Side-chain edits in an antibody Fv directed at an ABM domain-containing protein

A phenylalanine on a helix rich in acidic residues marked the site on the target, an ABM domain-containing protein from Actinomycetota. Both chains of the starting antibody Fv met its ring, and the site extended onto neighbouring helical and strand surfaces. All structures and binding effects described here were computed, and none was measured.

Target sequence: MLGLIVRFNLKDAEAAQKFDALVAEISRQVESSEPGTLLYVVNTVEGAPLSRIFYEVYADGDAFEAHEATEHIKYFLNERERYITDLRVEFVTPVSGKNRPDVR

Starting Fv: VH: QVQLVQSGAEVKKPGASVKVSCKASGYTFTNFYIHWVRQAPGQGLEWIGYINPNSGKTYYNQKFKNRVTMTRDTSTSTAYMELSRLRSEDTAVYYCARSKLRKIGPRYGMDIWGQGTTLTVSS VL: DIQMTQSPSSLSASVGDRVTITCKASQSLYRYSFNLLNWYQQKPGKAPKLLIYAASRLASGVPSRFSGSGSGTDFTLTISPVQAEDFATYYCQQSYDYPFTFGAGTKLELK

The two are predicted to dock like this:
Amino acid sequence: MLGLIVRFNLKDAEAAQKFDALVAEISRQVESSEPGTLLYVVNTVEGAPLSRIFYEVYADGDAFEAHEATEHIKYFLNERERYITDLRVEFVTPVSGKNRPDVR
Amino acid sequence: QVQLVQSGAEVKKPGASVKVSCKASGYTFTNFYIHWVRQAPGQGLEWIGYINPNSGKTYYNQKFKNRVTMTRDTSTSTAYMELSRLRSEDTAVYYCARSKLRKIGPRYGMDIWGQGTTLTVSS
Amino acid sequence: DIQMTQSPSSLSASVGDRVTITCKASQSLYRYSFNLLNWYQQKPGKAPKLLIYAASRLASGVPSRFSGSGSGTDFTLTISPVQAEDFATYYCQQSYDYPFTFGAGTKLELK
């Protein structure tokens, strides 16, 4: 499994509202059309109203590449530039926890 | 047909500047990073930097940071690289090349290249 | 900057041979769950052409006789079987960290 933690910092409250609307649509398409995307969770951050954290888990590197090749993710990667000031990507390996599809 | 077409050869004197153009066609210009790479005669390849054509954000190889400017015009699907304070060692073929837009940035290789622009810097 | 060392600097092969070209990085290229090394082919007077990305992933339209392998610091491009159109110079390139850097190249010649 391949995991990502992504933190977005947003320009202002208006940008955050528009970013959240964009992400809501992208999340629906991830859910409906990406069987290799095992987890895709978008979070607000307490004390940081202009930050969002994404928790993402993919079955493997091929699933991650398939996710990135979709038209809705290409669209998201372009459109988010209007709303973000910066981002940080952390690649992680799930080791333990609840709701891990491959842990049994 | 996906292609990058560059401006013609340039001959410059030391201390001058050059601006090379790179026109994209056959794909959505703002969906790919544009890199600039040079190759001195008989030498290998040297990466200069990239631009995200959608945002205009750039990253330069620190070797060139004080002398290079990368810009683009999204209405003409054209990227530009300007190199200033030219030296004889800047004599090279200058390529533009694209890479796919990805979460980890421009790291999956440069899949389409321009034909190259020859720059000669001599006194 | 990450140093990329290719070997050999040149080699000769016949059509039908199996050829290996090696590339060594001055540090591990494993980042973001990938080995961030790309391979290019360049013929005289022409721009480079992407062959392999992420160490082992074949670029679109590239024949399957090209393959990439390796991890960490040590990488190999394999051409099997060599065809007449494969005589060219081959470059590895790291995309682990900026500035991106290339190996010095390996020239594959007919003989």

Numbering is sequential along each chain, not by an antibody scheme, and the binder's residues are labelled heavy or light. The starting Fv served as the first running best.

Design 1 combined heavy S55D with light F34I. Heavy Ser55 in CDR-H2 had rested against target Glu81, and light Phe34 in CDR-L1 against target Leu2, Gly61 and Phe64. Predicted affinity fell sharply, and no reliable pose emerged. Repulsion between two carboxylates and loss of the aromatic ring were both plausible causes.

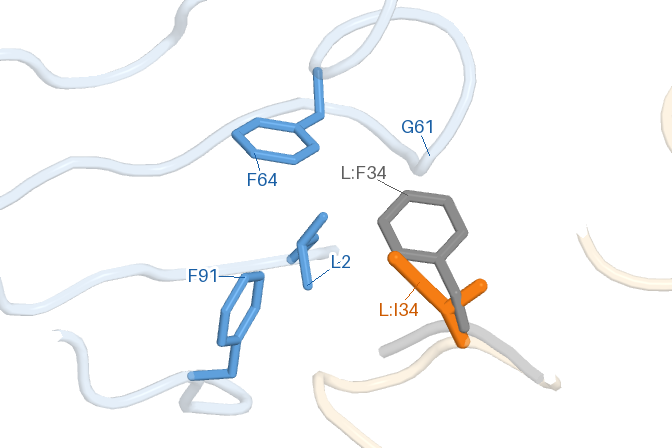
Light F34I, with the old side chain in gray, the new one in orange, and target Leu2, Gly61, Phe64 and Phe91 in blue. Dashes in these pictures mark polar contacts in a single prediction; a bond that most other predictions lack is treated as absent in the text.

Design 2 carried light Y32M, replacing a CDR-L1 tyrosine that lay against Phe91 on a target strand. It was predicted to bind far worse and could not be placed with confidence. This suggested that flexible methionine was a poor substitute for ring-to-ring packing.

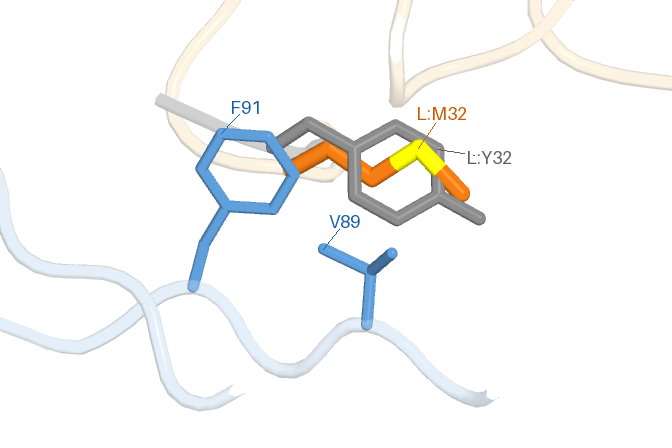
Light Y32M with target Val89 and Phe91.

Design 3 paired heavy S55N, beside target Glu81, with light R57F in CDR-L2, where the arginine had formed salt bridges to target Asp62 and Glu65. By the model, it was much less likely to bind. Its contacts were unresolved, but phenylalanine offered the acidic pair no countercharge, a probable cost.

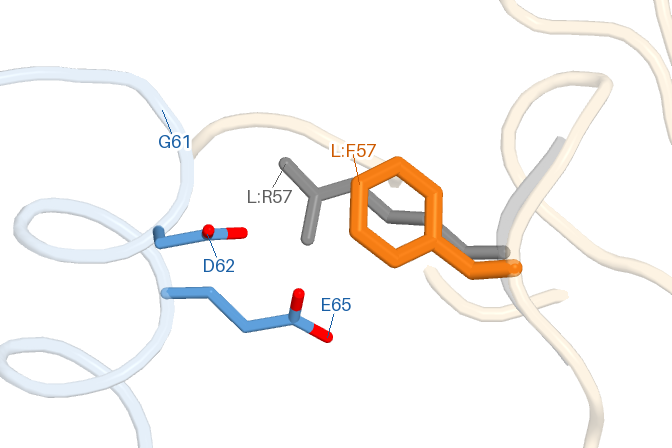
Light R57F with target Gly61, Asp62 and Glu65.

In design 4, heavy N31S/I104N changed a CDR-H1 asparagine hydrogen-bonded to target Asn78 and a CDR-H3 isoleucine touching target Phe91. Predicted affinity was far lower, with no dependable pose. Serine may have been too short for the bond, or asparagine too polar for the ring.

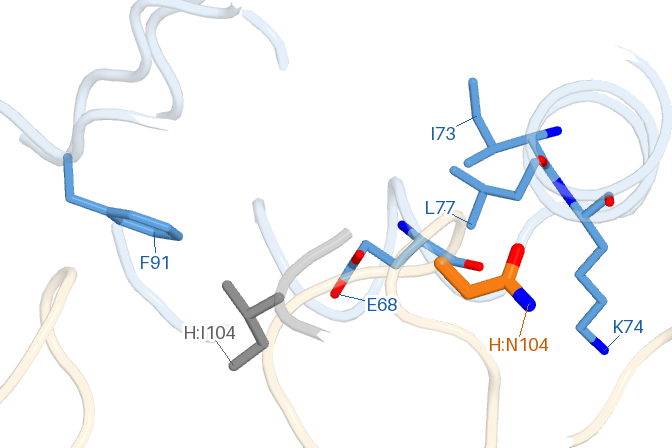
Heavy I104N with target Glu68, Leu77 and Phe91.

Design 5 introduced heavy N31Y/F32Y in CDR-H1. Heavy Asn31 had bonded to target Asn78, while heavy Phe32 had no persistent target contact. Predicted affinity rose, and this became the running best. Heavy Tyr31 packed against target Lys74 and Asn78, and heavy Tyr32 still lacked a steady partner. Heavy Asn54 and Lys103 lost their packing with target Asn78 and His67, respectively. The broad ring at heavy 31 may have covered the helix better, although neither edit was tested alone.

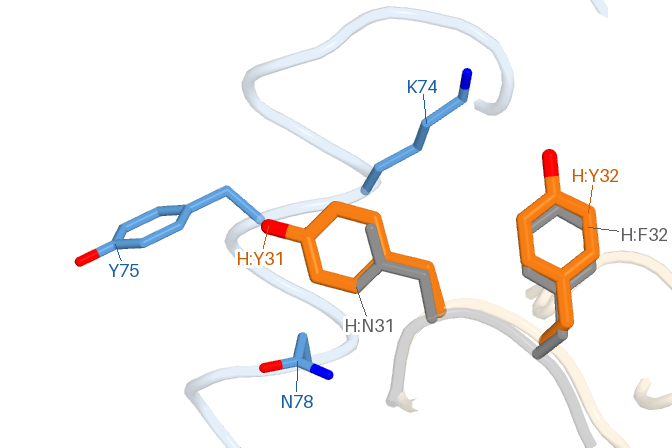
Heavy N31Y/F32Y with target Lys74, Tyr75 and Asn78.

Design 6 applied light F34H to the ring that contacted target Gly61 and Phe64. It was expected to be a weaker binder than design 5. The histidine held no lasting contact, and light Tyr53 lost its hold on target Glu65, although heavy Arg102 gained salt bridges to target Glu65 and Glu68. A smaller, more polar ring probably suited this nonpolar patch less well.

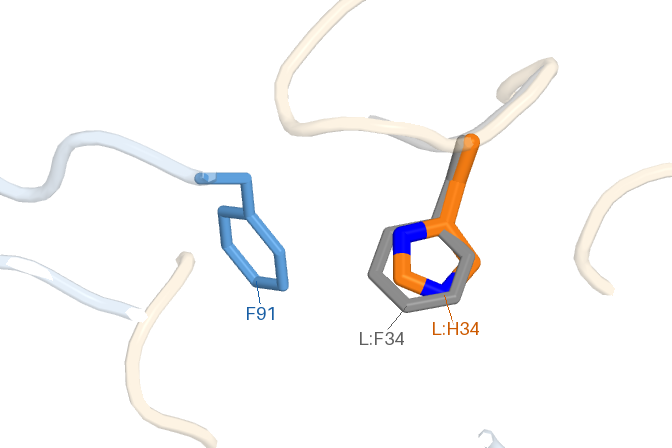
Light F34H with target Phe91.

Design 7 joined heavy Y31I to light Y53T. Heavy Tyr31 had covered target Lys74 and Asn78, and light Tyr53, a framework residue, had packed against and hydrogen-bonded to target Glu65. Predicted affinity fell steeply, and the placement was uncertain. Both short, branched replacements probably lacked tyrosine's reach.

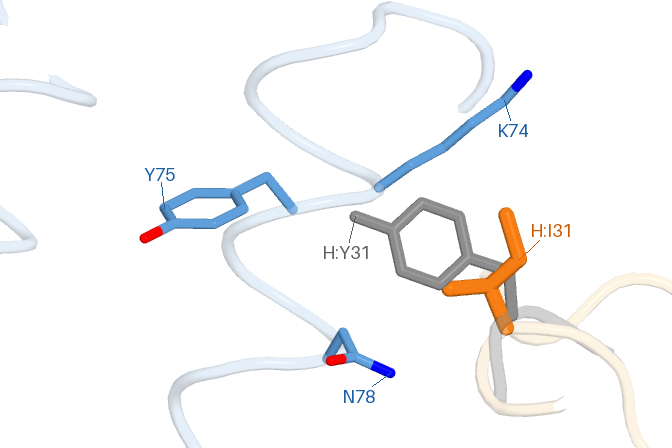
Heavy Y31I with target Lys74, Tyr75 and Asn78.

Design 8 contained heavy Y31T and light F34T, exchanging one ring lying on target Lys74 and Asn78 and another on target Gly61 and Phe64. The model rated it far less likely to bind and gave no clear pose. Threonine presumably supplied too little packing surface at one or both positions.

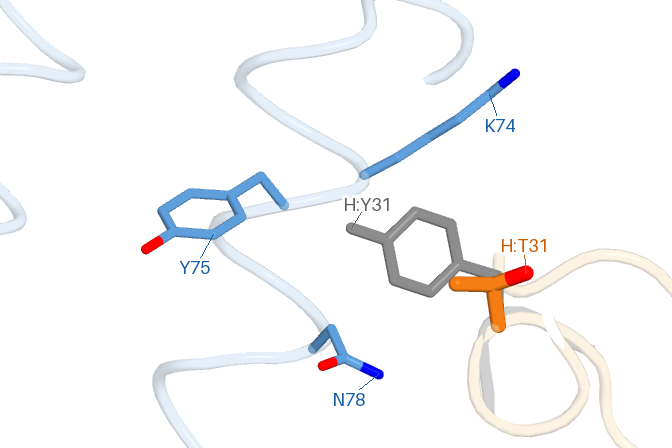
Heavy Y31T with target Lys74, Tyr75 and Asn78.

In design 9, light S33G removed a small CDR-L1 side chain that sat against target Leu2. Predicted affinity was lower. Glycine only grazed target Leu2 and Phe91, while target Glu65 gained a salt bridge from heavy Lys100 and lost its packing with light Tyr53. Reduced contact and a more flexible loop were reasonable explanations.

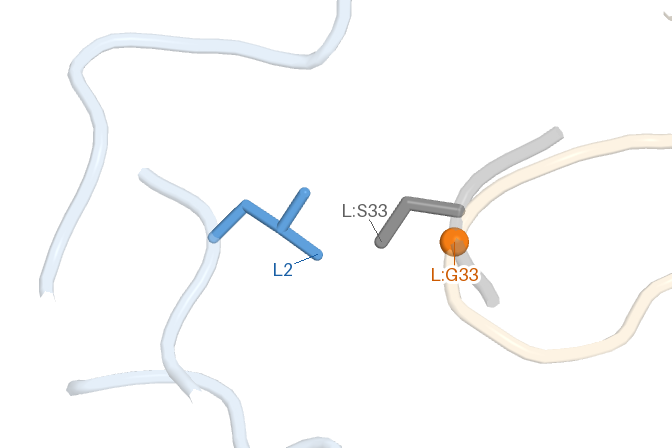
Light S33G with target Leu2.

Design 10 combined heavy R102E in CDR-H3 with light F34M. The arginine had leaned on target Glu68, and the phenylalanine on target Gly61 and Phe64. A much weaker binder was expected, and no trustworthy arrangement was found. The acidic helix may have repelled the new glutamate, and methionine again lacked a flat face.

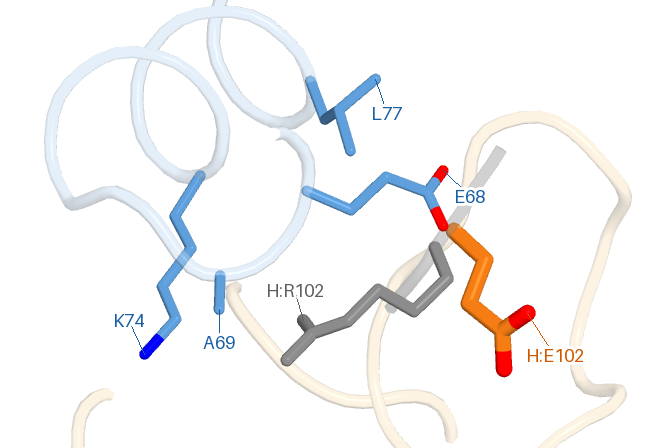
Heavy R102E with target Glu68, Ala69, Lys74 and Leu77.

Design 11 carried heavy R102I/K103Y. Both old residues had packed against target Glu68. Heavy Lys103 had also formed a salt bridge to target Glu56, hydrogen-bonded to target Tyr58 and His67, and touched target Phe64 and Leu77. The design was predicted to bind better and replaced design 5 as the running best.

Heavy Ile102 kept the contact with target Glu68. Heavy Tyr103 lodged among target Leu4, Phe64, His67 and Leu77, retaining the hydrogen bond to His67 and one from its own backbone to Glu68. Heavy Asn52 and Tyr108 gained hydrogen bonds to target Glu81 and Glu68, respectively. Filling a largely nonpolar pocket may have outweighed the lost salt bridge, but the effects of the two edits could not be separated.

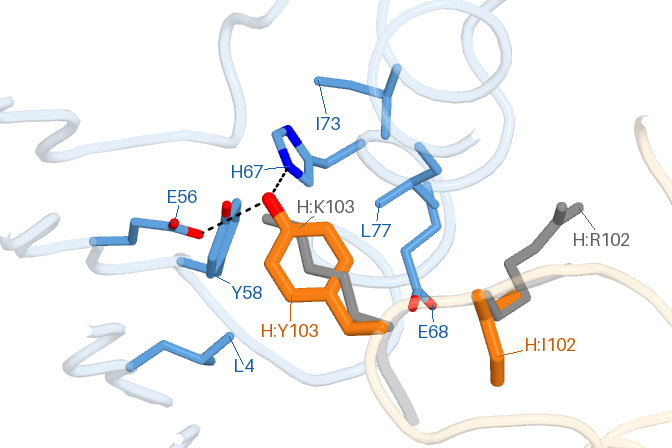
Heavy R102I/K103Y with target Leu4, Glu56, His67, Glu68 and Leu77.

In design 12, heavy Y103N/Y108A replaced that pocket tyrosine and another CDR-H3 tyrosine, which lay over target Glu65 and Glu68 and bonded to the latter. Predicted affinity fell. Heavy Asn103 kept the backbone bond and reached target Arg80 with a new hydrogen bond, but the pocket packing disappeared, and heavy Ala108 made no stable contact. The added bond apparently did not repay the lost aromatic surface.

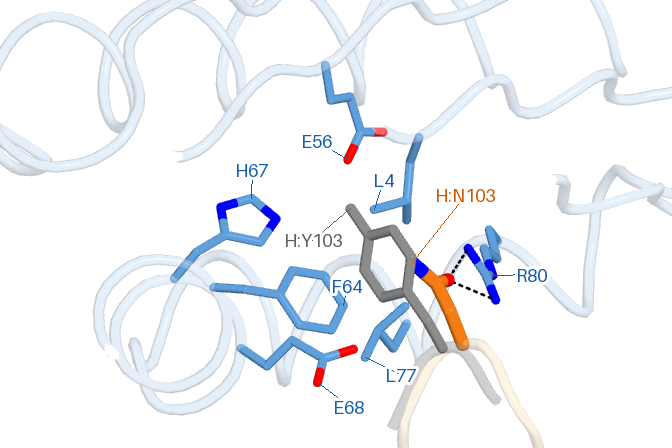
Heavy Y103N with target Leu4, Phe64, His67, Glu68 and Arg80.

Design 13 made the single edit light F34L, where the ring in the running best touched target Leu2, Gly61 and Phe64. It was predicted to bind much worse, without a well-defined pose. Since leucine is also hydrophobic, the position seemed to depend on phenylalanine's size and flat shape.

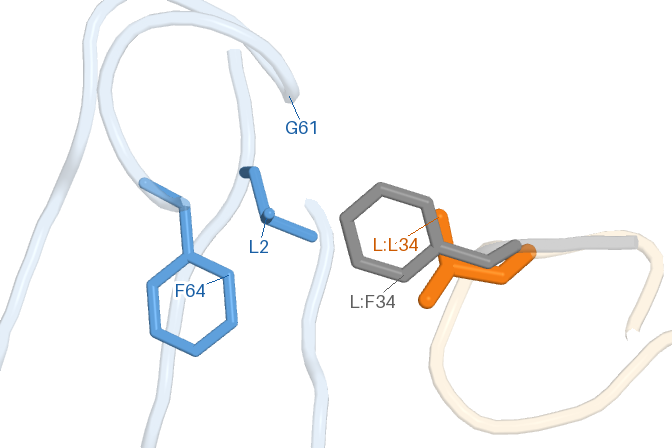
Light F34L with target Leu2, Gly61 and Phe64.

Design 14, heavy Y31S/Y103G, changed the tyrosine over target Lys74 and Asn78 and the one in the pocket by target Phe64. Its predicted affinity was far below that of design 11. No contacts could be assigned reliably, but such small residues probably left both surfaces uncovered, and glycine may have loosened CDR-H3.

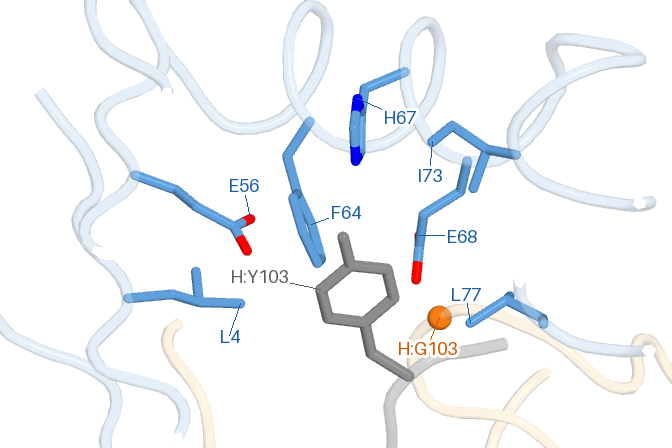
Heavy Y103G with target Leu4, Phe64, His67 and Leu77.

Design 15 paired heavy Y31W, at target Lys74 and Asn78, with light R57S, at the salt bridges to target Asp62 and Glu65. Binding was much less likely by the model, which settled on no firm pose. Serine could not supply the charge, and tryptophan may have been too bulky, though either edit alone might have been responsible.

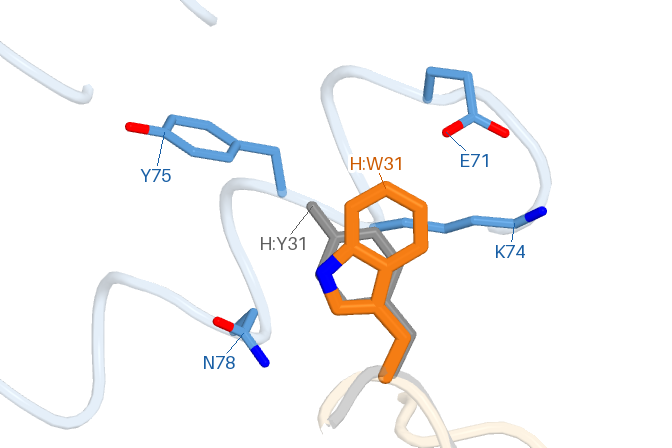
Heavy Y31W with target Glu71, Lys74, Tyr75 and Asn78.

Design 16 combined heavy I104F with light R57K. The isoleucine had contacted target Phe91, and the arginine had bridged target Asp62 and Glu65. Predicted affinity fell by a wide margin, leaving the geometry in doubt. Hydrophobicity and charge were conserved, so shape probably mattered: the ring may have crowded its site, or lysine may have failed to span both carboxylates.

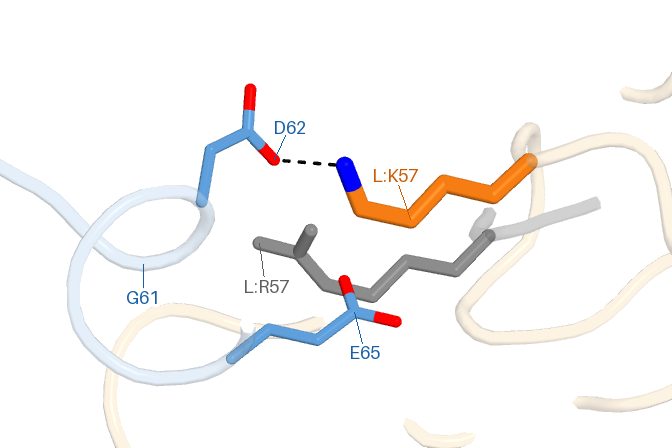
Light R57K with target Gly61, Asp62 and Glu65.

Design 17 introduced heavy L101K at a CDR-H3 leucine that rested on target Leu77. Predicted affinity was higher, making this the running best. The lysine hydrogen-bonded to target Asn78 and formed a salt bridge with target Glu81. These bonds apparently outweighed the leucine's packing and losses elsewhere, namely the backbone bond from heavy Thr30 to target Asn78 and the contact of light Phe34 with target Gly61.

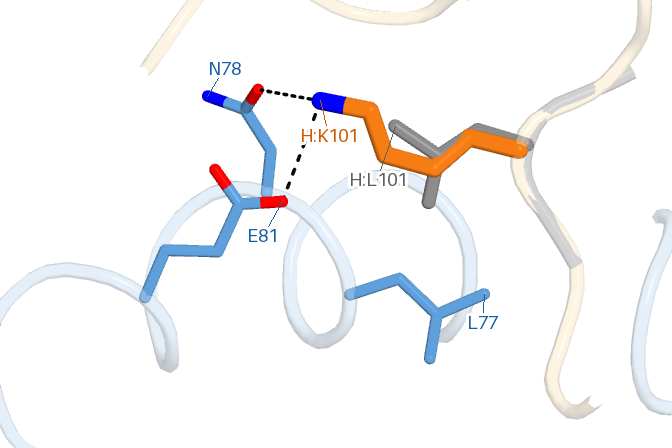
Heavy L101K with target Leu77, Asn78 and Glu81.

In design 18, heavy K101I/Y108S replaced the lysine bonded to target Asn78 and Glu81 and the tyrosine engaging target Glu65 and Glu68. It was expected to be a weaker binder. Heavy Ile101 only brushed target Leu77, and heavy Ser108 had no consistent partner. Light Phe34 regained target Gly61, but heavy Asn54 lost its packing with target Asn78, and heavy Tyr103 lost a hydrogen bond to target Glu56 seen in the running best. The missing polar contacts at either edited position could have explained the decline.

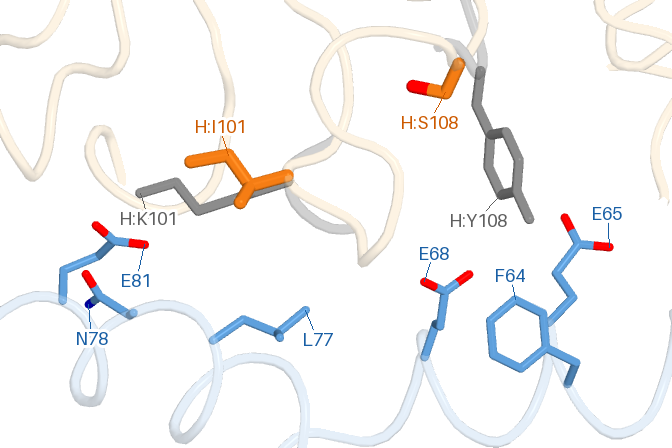
Heavy K101I/Y108S with target Glu65, Glu68, Leu77, Asn78 and Glu81.

Design 17 was the best overall, carrying heavy N31Y/F32Y/L101K/R102I/K103Y and an unchanged light chain. It was predicted to bind far better than the start, and its interface was modelled with moderate confidence.

Final Fv: VH: QVQLVQSGAEVKKPGASVKVSCKASGYTFTYYYIHWVRQAPGQGLEWIGYINPNSGKTYYNQKFKNRVTMTRDTSTSTAYMELSRLRSEDTAVYYCARSKKIYIGPRYGMDIWGQGTTLTVSS VL: DIQMTQSPSSLSASVGDRVTITCKASQSLYRYSFNLLNWYQQKPGKAPKLLIYAASRLASGVPSRFSGSGSGTDFTLTISPVQAEDFATYYCQQSYDYPFTFGAGTKLELK

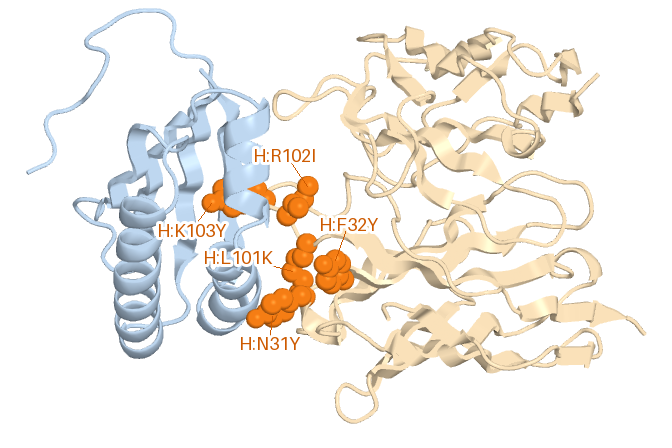
The final complex, with the target in pale blue, the binder in pale orange and side chains that differ from the start as orange spheres.

Taken together, the predictions favored aromatic side chains at the main packing sites: heavy Tyr103 in the pocket lined by target Leu4, Phe64, His67 and Leu77, heavy Tyr31 across target Lys74, Tyr75 and Asn78, light Tyr32 on target Phe91, and light Phe34 on target Phe64. Light Ser33 and heavy Ile104 completed the cover of the target strands. At the acidic residues, the predictions favored long cationic or hydrogen-bonding side chains: heavy Lys101 for target Glu81, supported by heavy Asn52 and Asn54, light Arg57 for target Asp62 and Glu65, and light Tyr53 and heavy Tyr108 for target Glu65 and Glu68.

Single edits supported the preferences at light 32, 33 and 34 and heavy 101, whereas the others rested on paired edits or modelled contacts. The changes to avoid, by these predictions, were trading interface rings for smaller or aliphatic side chains, putting glycine at contact positions, placing acids beside the target's glutamates, and replacing light Arg57.